# Side-chain swaps in a minibinder against Ark11_1418

The target was the UPF0125 protein Ark11_1418 from Ichthyocystis.

Target sequence: MSTENFNVKVVYALREEAVIISLSVPVGSRIEDAIKMSGMLDRFPKIDLNQQKVGIYGRLHDLSAAVSDGDRVEIYRPILVDPKEIRRLRANKLLLSSGSKST

Starting binder sequence: SKYFLISKKAKKKLIERLKSKGLISEKDAERALKQKLKKPPVNLQIKKNYDGKPSFIQIFKMGDEFLIETINVSEKVIKIIKEVINQ

Backbone model:
């Protein structure tokens, strides 16, 4: 049993797509190892692990943290939402809650 | 590819409804309900792919509101989000 692997997933969710890569990693693998072994950095070269937060199931972790079997490793992107978009969403929220129509 | 802005109460209702309909795992639902959101975003993986691709909901905390980003979700999921907002 000393050569066990863990089955993990690496997720990168963009505005228009989410990419999930399933892989088997050796016991003792770190989050950084899982991300690199997944090929996610090759697929999305703009990912910079020095700038972007990572975690497991919504909890932040250092890149050096070990993974466990069944973990879903997540690469987070910064929230860059256009203020014009936020204004539109608030207007739409008001419209939905009011239920009224103008014509 | 759609955004919604929802209340804390609506967020809780959304997660519970997605769980009750079997659309997200119990692990995702429990994490999302228990998490005191500061950061990072909450990821909810929709169990079935849509149009052959992964389907997700991301929830970002924005002050006392939550921004929902839908990523490749079905009309069924969109309808659930809209119903929760209107209730």

All structures and binding outcomes here were predicted by computation, and none was measured in an assay.

## 1. F56V

The predicted affinity conferred by F56V trailed far behind that of the starting design, the first baseline. On binder strand 3, F56 had rested against the target's hydrophobic V11, A18 and I20. The mutant could not be placed reliably on the target, perhaps because valine was too short to cover this patch.

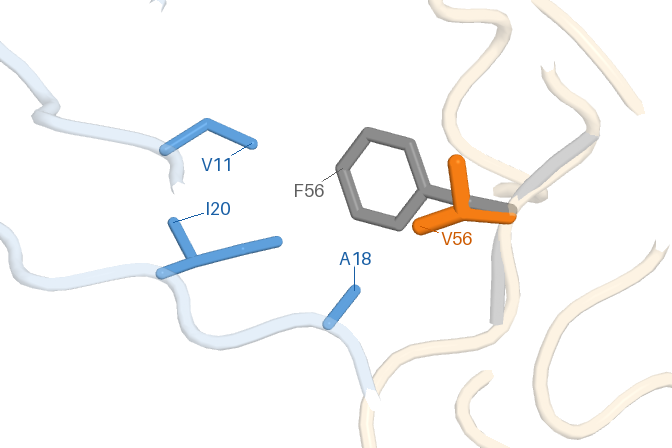
F56V overlaid on the earlier pose, with the old side chain gray, the new one orange, and target V11, A18 and I20 blue. Here and below, any dashes link polar atoms that lie close in one sampled model; the text goes by what most predictions agree on, which may be fewer bonds.

## 2. D28F

There was reason to expect that D28F made binding weaker. D28, on binder helix 2, had formed a salt bridge with target R72. An uncharged ring cannot replace that pairing, which may explain why the mutant's binding position was uncertain.

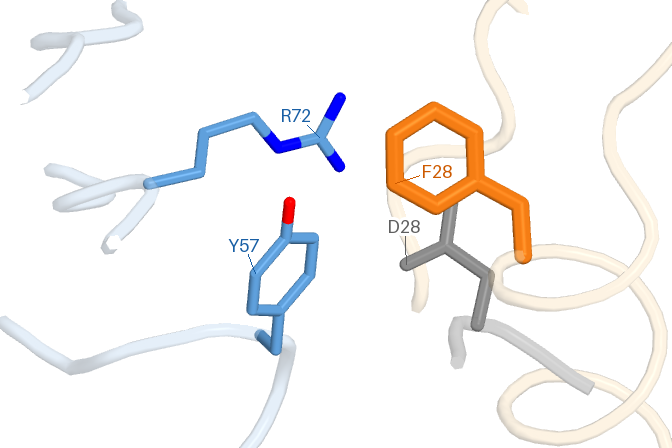
D28F beside target Y57 and R72.

## 3. I71R

Within the binder, the I71R swap sharply decreased predicted affinity. I71, on strand 4, had lain against target E17 and A18, whereas the mutant gave no dependable complex. A long, charged arginine probably fitted this spot poorly, despite the acidic neighbor.

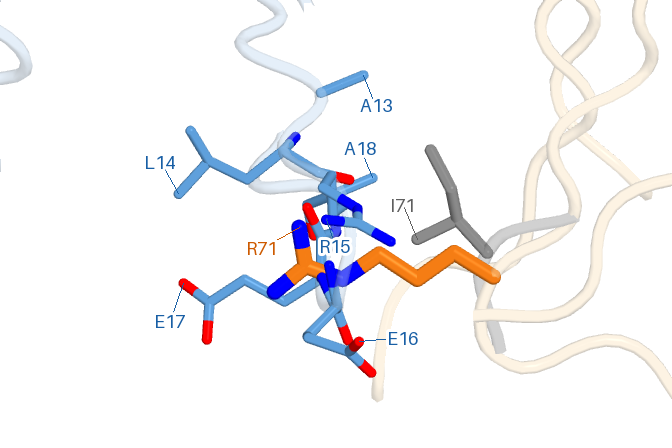
I71R overlaid on the earlier pose, beside target A13 through A18.

## 4. E16K

E16K was flagged as probably indistinguishable from the baseline in predicted binding, and was not kept. Neither side chain at this helix 1 position touched the target consistently, so reversing the charge presumably mattered little.

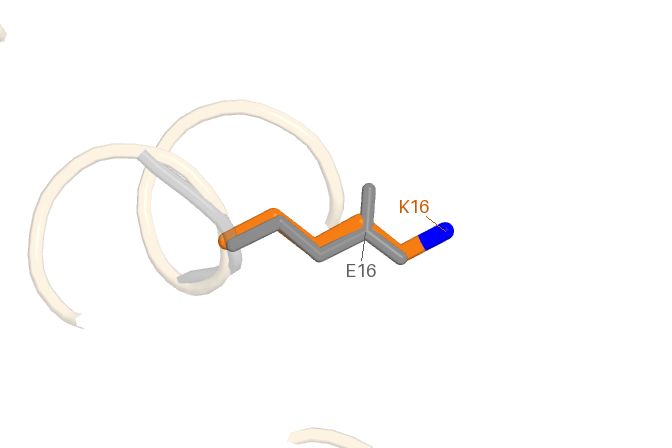
E16K, with no target residue near enough to draw.

## 5. F56Y

Modelling F56Y suggested much poorer binding. Phenylalanine's fit against target V11, A18 and I20 gave way to an uncertain arrangement. Tyrosine adds only a hydroxyl, but burying a polar group without a partner is costly. Together with F56V, this implied a patch sensitive to both shape and polarity.

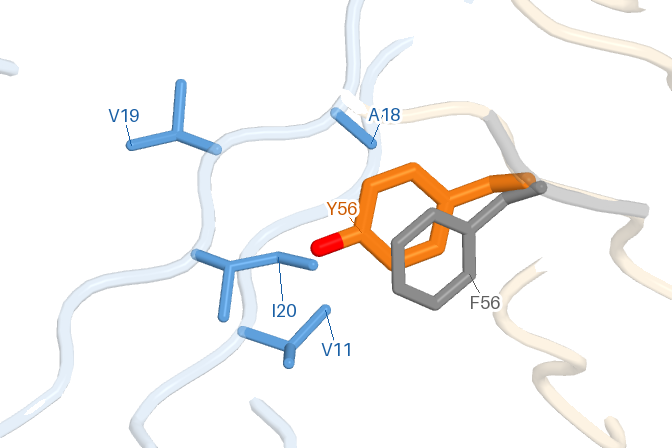
F56Y overlaid on the earlier pose, with target V11, A18, V19 and I20.

## 6. R31K

The computed affinity with R31K fell short of the baseline's. On binder helix 2, R31 had leaned on target Y57, close to the like charge of target R59. Lysine kept the Y57 contact and avoided that close approach, so the contacts did not explain the decline.

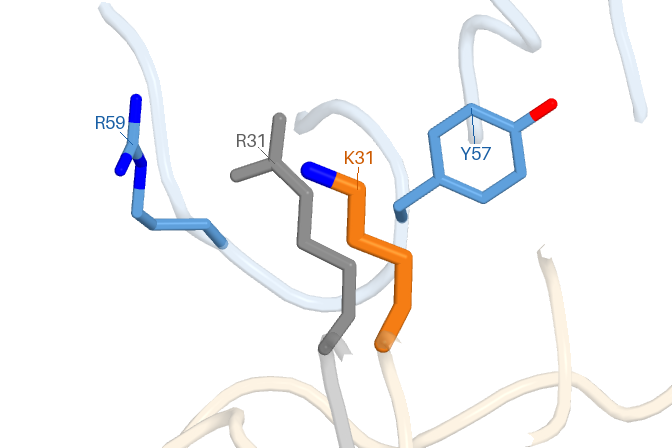
R31K beside target Y57 and R59.

## 7. Y3F/P41Y

There were grounds to expect much weaker binding from Y3F/P41Y. Y3, on binder strand 1, had touched and hydrogen-bonded to target R15, while the binder's loop residue P41 had met target Y76. No reliable placement emerged for the mutant. The missing hydroxyl, the bulkier loop residue or both could have been responsible.

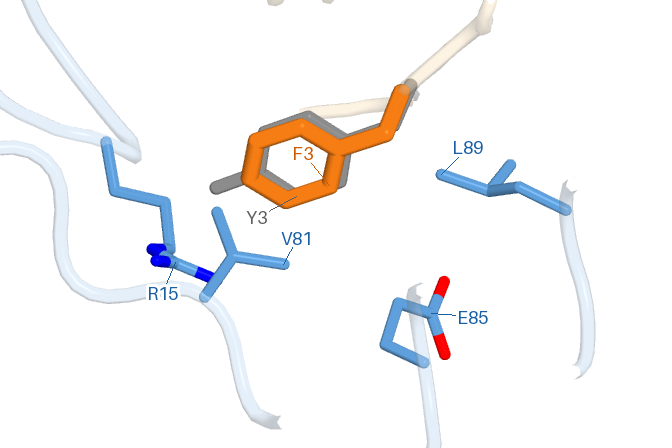
Y3F with target R15, V81, E85 and L89.

## 8. E65Q

The E65Q swap lowered the binder's predicted affinity. E65, on strand 4, had formed salt bridges with target R90 and K93, and the mutant's position on the target was poorly defined. Glutamine is similar in size but neutral, which pointed to the negative charge as the useful feature.

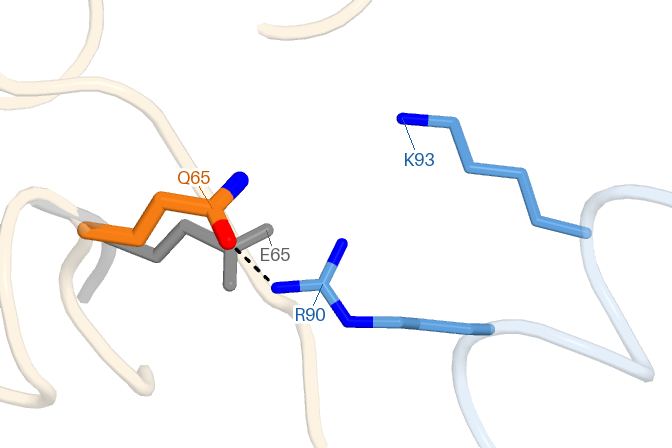
E65Q beside target R90 and K93.

## 9. P40W

Modelling P40W suggested better binding, and this mutant became the baseline. In the binder loop, proline had touched target G58, L60 and Y76. Tryptophan kept target Y76 and reached K53, R77 and P78, its broad ring plausibly burying more surface. Elsewhere, binder L67 gained contact with target I79, while binder Q45 left target I20.

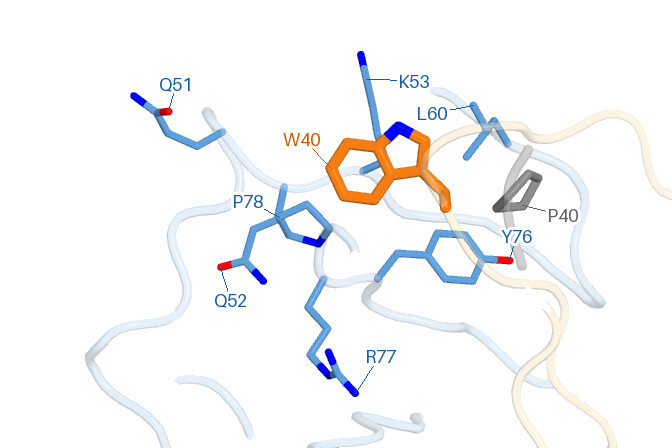
P40W among target Q51, Q52, K53, L60, Y76, R77 and P78.

## 10. P41S

The predicted affinity conferred by P41S trailed that of the new baseline. Proline had sat against target Y76, but serine only grazed Y76 and R77, and binder I71 lost contact with target A18. Proline may have supplied both a compact nonpolar surface and a stiffer loop.

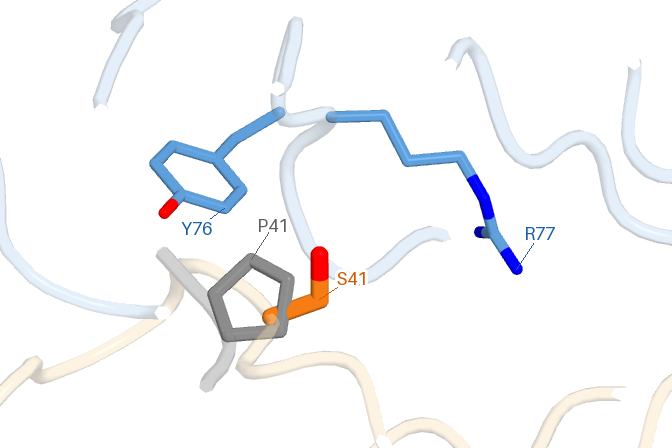
P41S beside target Y76 and R77.

## 11. F60L

There was reason to expect that F60L strengthened binding, and it joined P40W in the baseline. Both side chains at this strand 3 position touched target I79, but the surroundings changed. Binder L37 gained target Y76, binder P41 moved from Y76 to I79, and binder E69 also reached I79. Binder L67 lost its packing against I79, and binder Y3 its hydrogen bond to target R15. The smaller leucine may have let its neighbors settle more favorably.

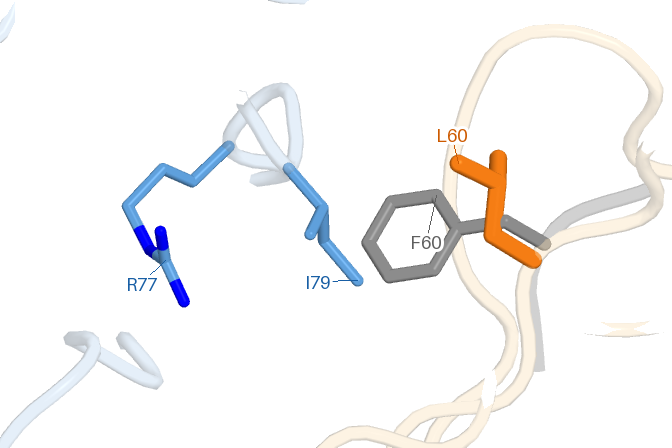
F60L beside target R77 and I79.

## 12. L5Q

Within the binder, L5Q greatly decreased computed affinity. L5, on strand 1, had nestled against L89 and R90 in a target helix. Glutamine hydrogen-bonded to R90 instead, and the binder shifted. Binder Y3 regained its bond to target R15 but left V81, binder L60 left target I79, and binder E65 lost its salt bridge to target K93. The added hydrogen bonds apparently could not make up for the lost hydrophobic packing.

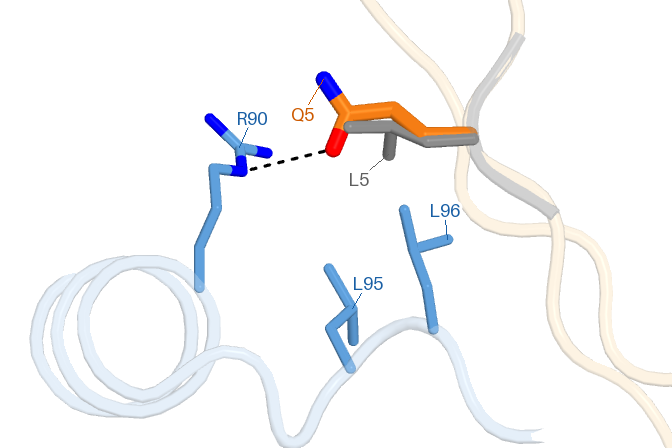
L5Q with the old binder overlaid on the new pose, near target R90, L95 and L96.

## 13. K2R/N43H

K2R/N43H was flagged as probably tighter than the baseline in predicted binding, and both swaps were carried forward. Position 2, on binder strand 1, had no lasting target contact before or after. On strand 2, N43 had made a backbone hydrogen bond to target R72 and a hydrogen bond to E74. Histidine gave these up but kept packing against target E74 and added Y76, a plausible partner for its ring. Binder W40 also gained target Q52, while binder Q58 lost a hydrogen bond to target R77. This mutant alone could not separate the two swaps.

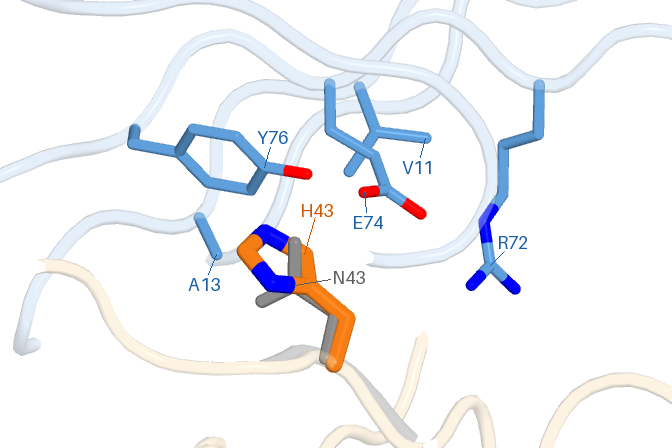
N43H with target V11, A13, R72, E74 and Y76.

## 14. D28E

Modelling D28E suggested far poorer binding. The salt bridge to target R72 survived, and binder L67 regained target I79. However, binder R31 lost its hydrogen bond to the backbone of target Y57 and its packing against target R59, and binder K34 lost its backbone hydrogen bond to R59. Glutamate's extra methylene may have displaced helix 2 and the following loop.

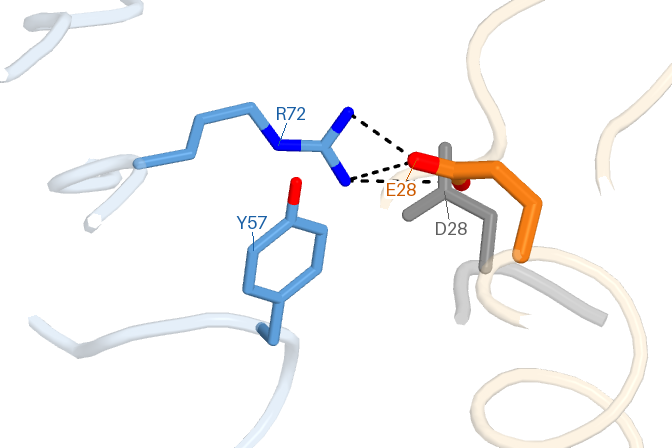
D28E beside target Y57 and R72.

## 15. E16K/H43N

The modelled affinity with E16K/H43N fell below the baseline's. Binder position 16 again made no steady contact. Asparagine restored the hydrogen bonds to target R72 and E74 but gave up Y76. Binder Q58 regained its bond to target R77, while binder K34 lost its bond to target R59. Since E16K alone had been neutral in the starting design, losing histidine was the likelier cause.

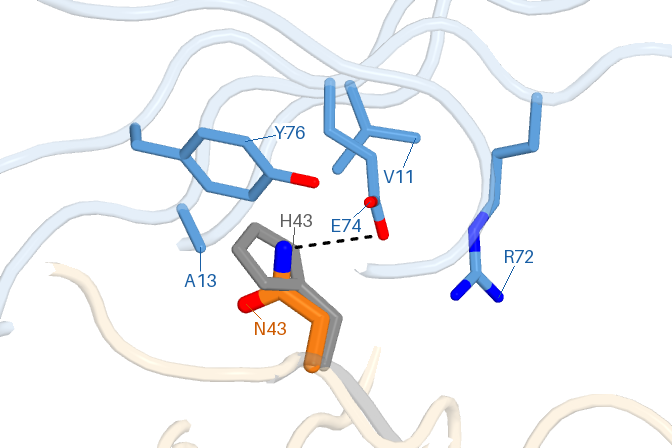
H43N with target V11, A13, R72, E74 and Y76.

## 16. L67A

Much weaker binding was to be expected from L67A. On binder strand 4, L67 had only brushed target I79, V81, I86 and L89, and alanine made no consistent contact. Binder Y3 lost target V81 and L89, and binder K34 lost its bond to target R59, although binder H43 gained a backbone hydrogen bond to target R72. Leucine may have mattered by supporting the packing around it.

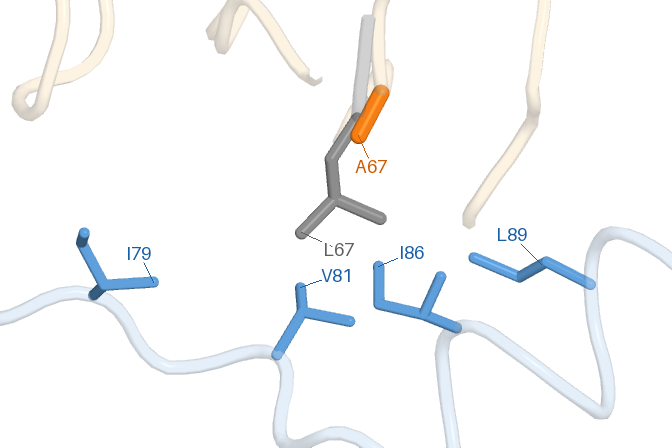
L67A with target I79, V81, I86 and L89.

## The final design and what the target favored

The best design carried K2R/P40W/N43H/F60L. It was predicted to bind far better than the start, with a confidently modelled interface.

Final sequence: SRYFLISKKAKKKLIERLKSKGLISEKDAERALKQKLKKWPVHLQIKKNYDGKPSFIQILKMGDEFLIETINVSEKVIKIIKEVINQ

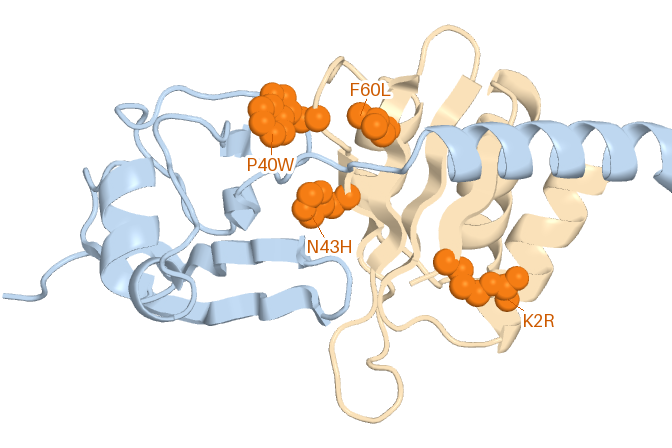
The final complex, with the target pale blue, the binder pale orange and the side chains changed from the start as orange spheres.

The predictions favored well-fitted nonpolar side chains on the binder's strands: F56 against target V11, A18 and I20, I71 beside target A18, L5 against target L89 and R90, and leucine over phenylalanine at position 60 against target I79. Binder L67 mattered despite its light contact. Around target Y76 and I79, they favored a broad aromatic at binder position 40, proline at 41 and probably histidine at 43. Any benefit from K2R remained unestablished.

They also favored acidic partners for the target's basic residues: binder E65 for R90 and K93, and the short D28 for R72. Arginine was preferred over lysine at binder position 31. The swaps to avoid were those that removed these charges, put polar groups in the hydrophobic sites, or shrank binder F56 or L67. Even conservative swaps such as F56Y and D28E carried large predicted costs.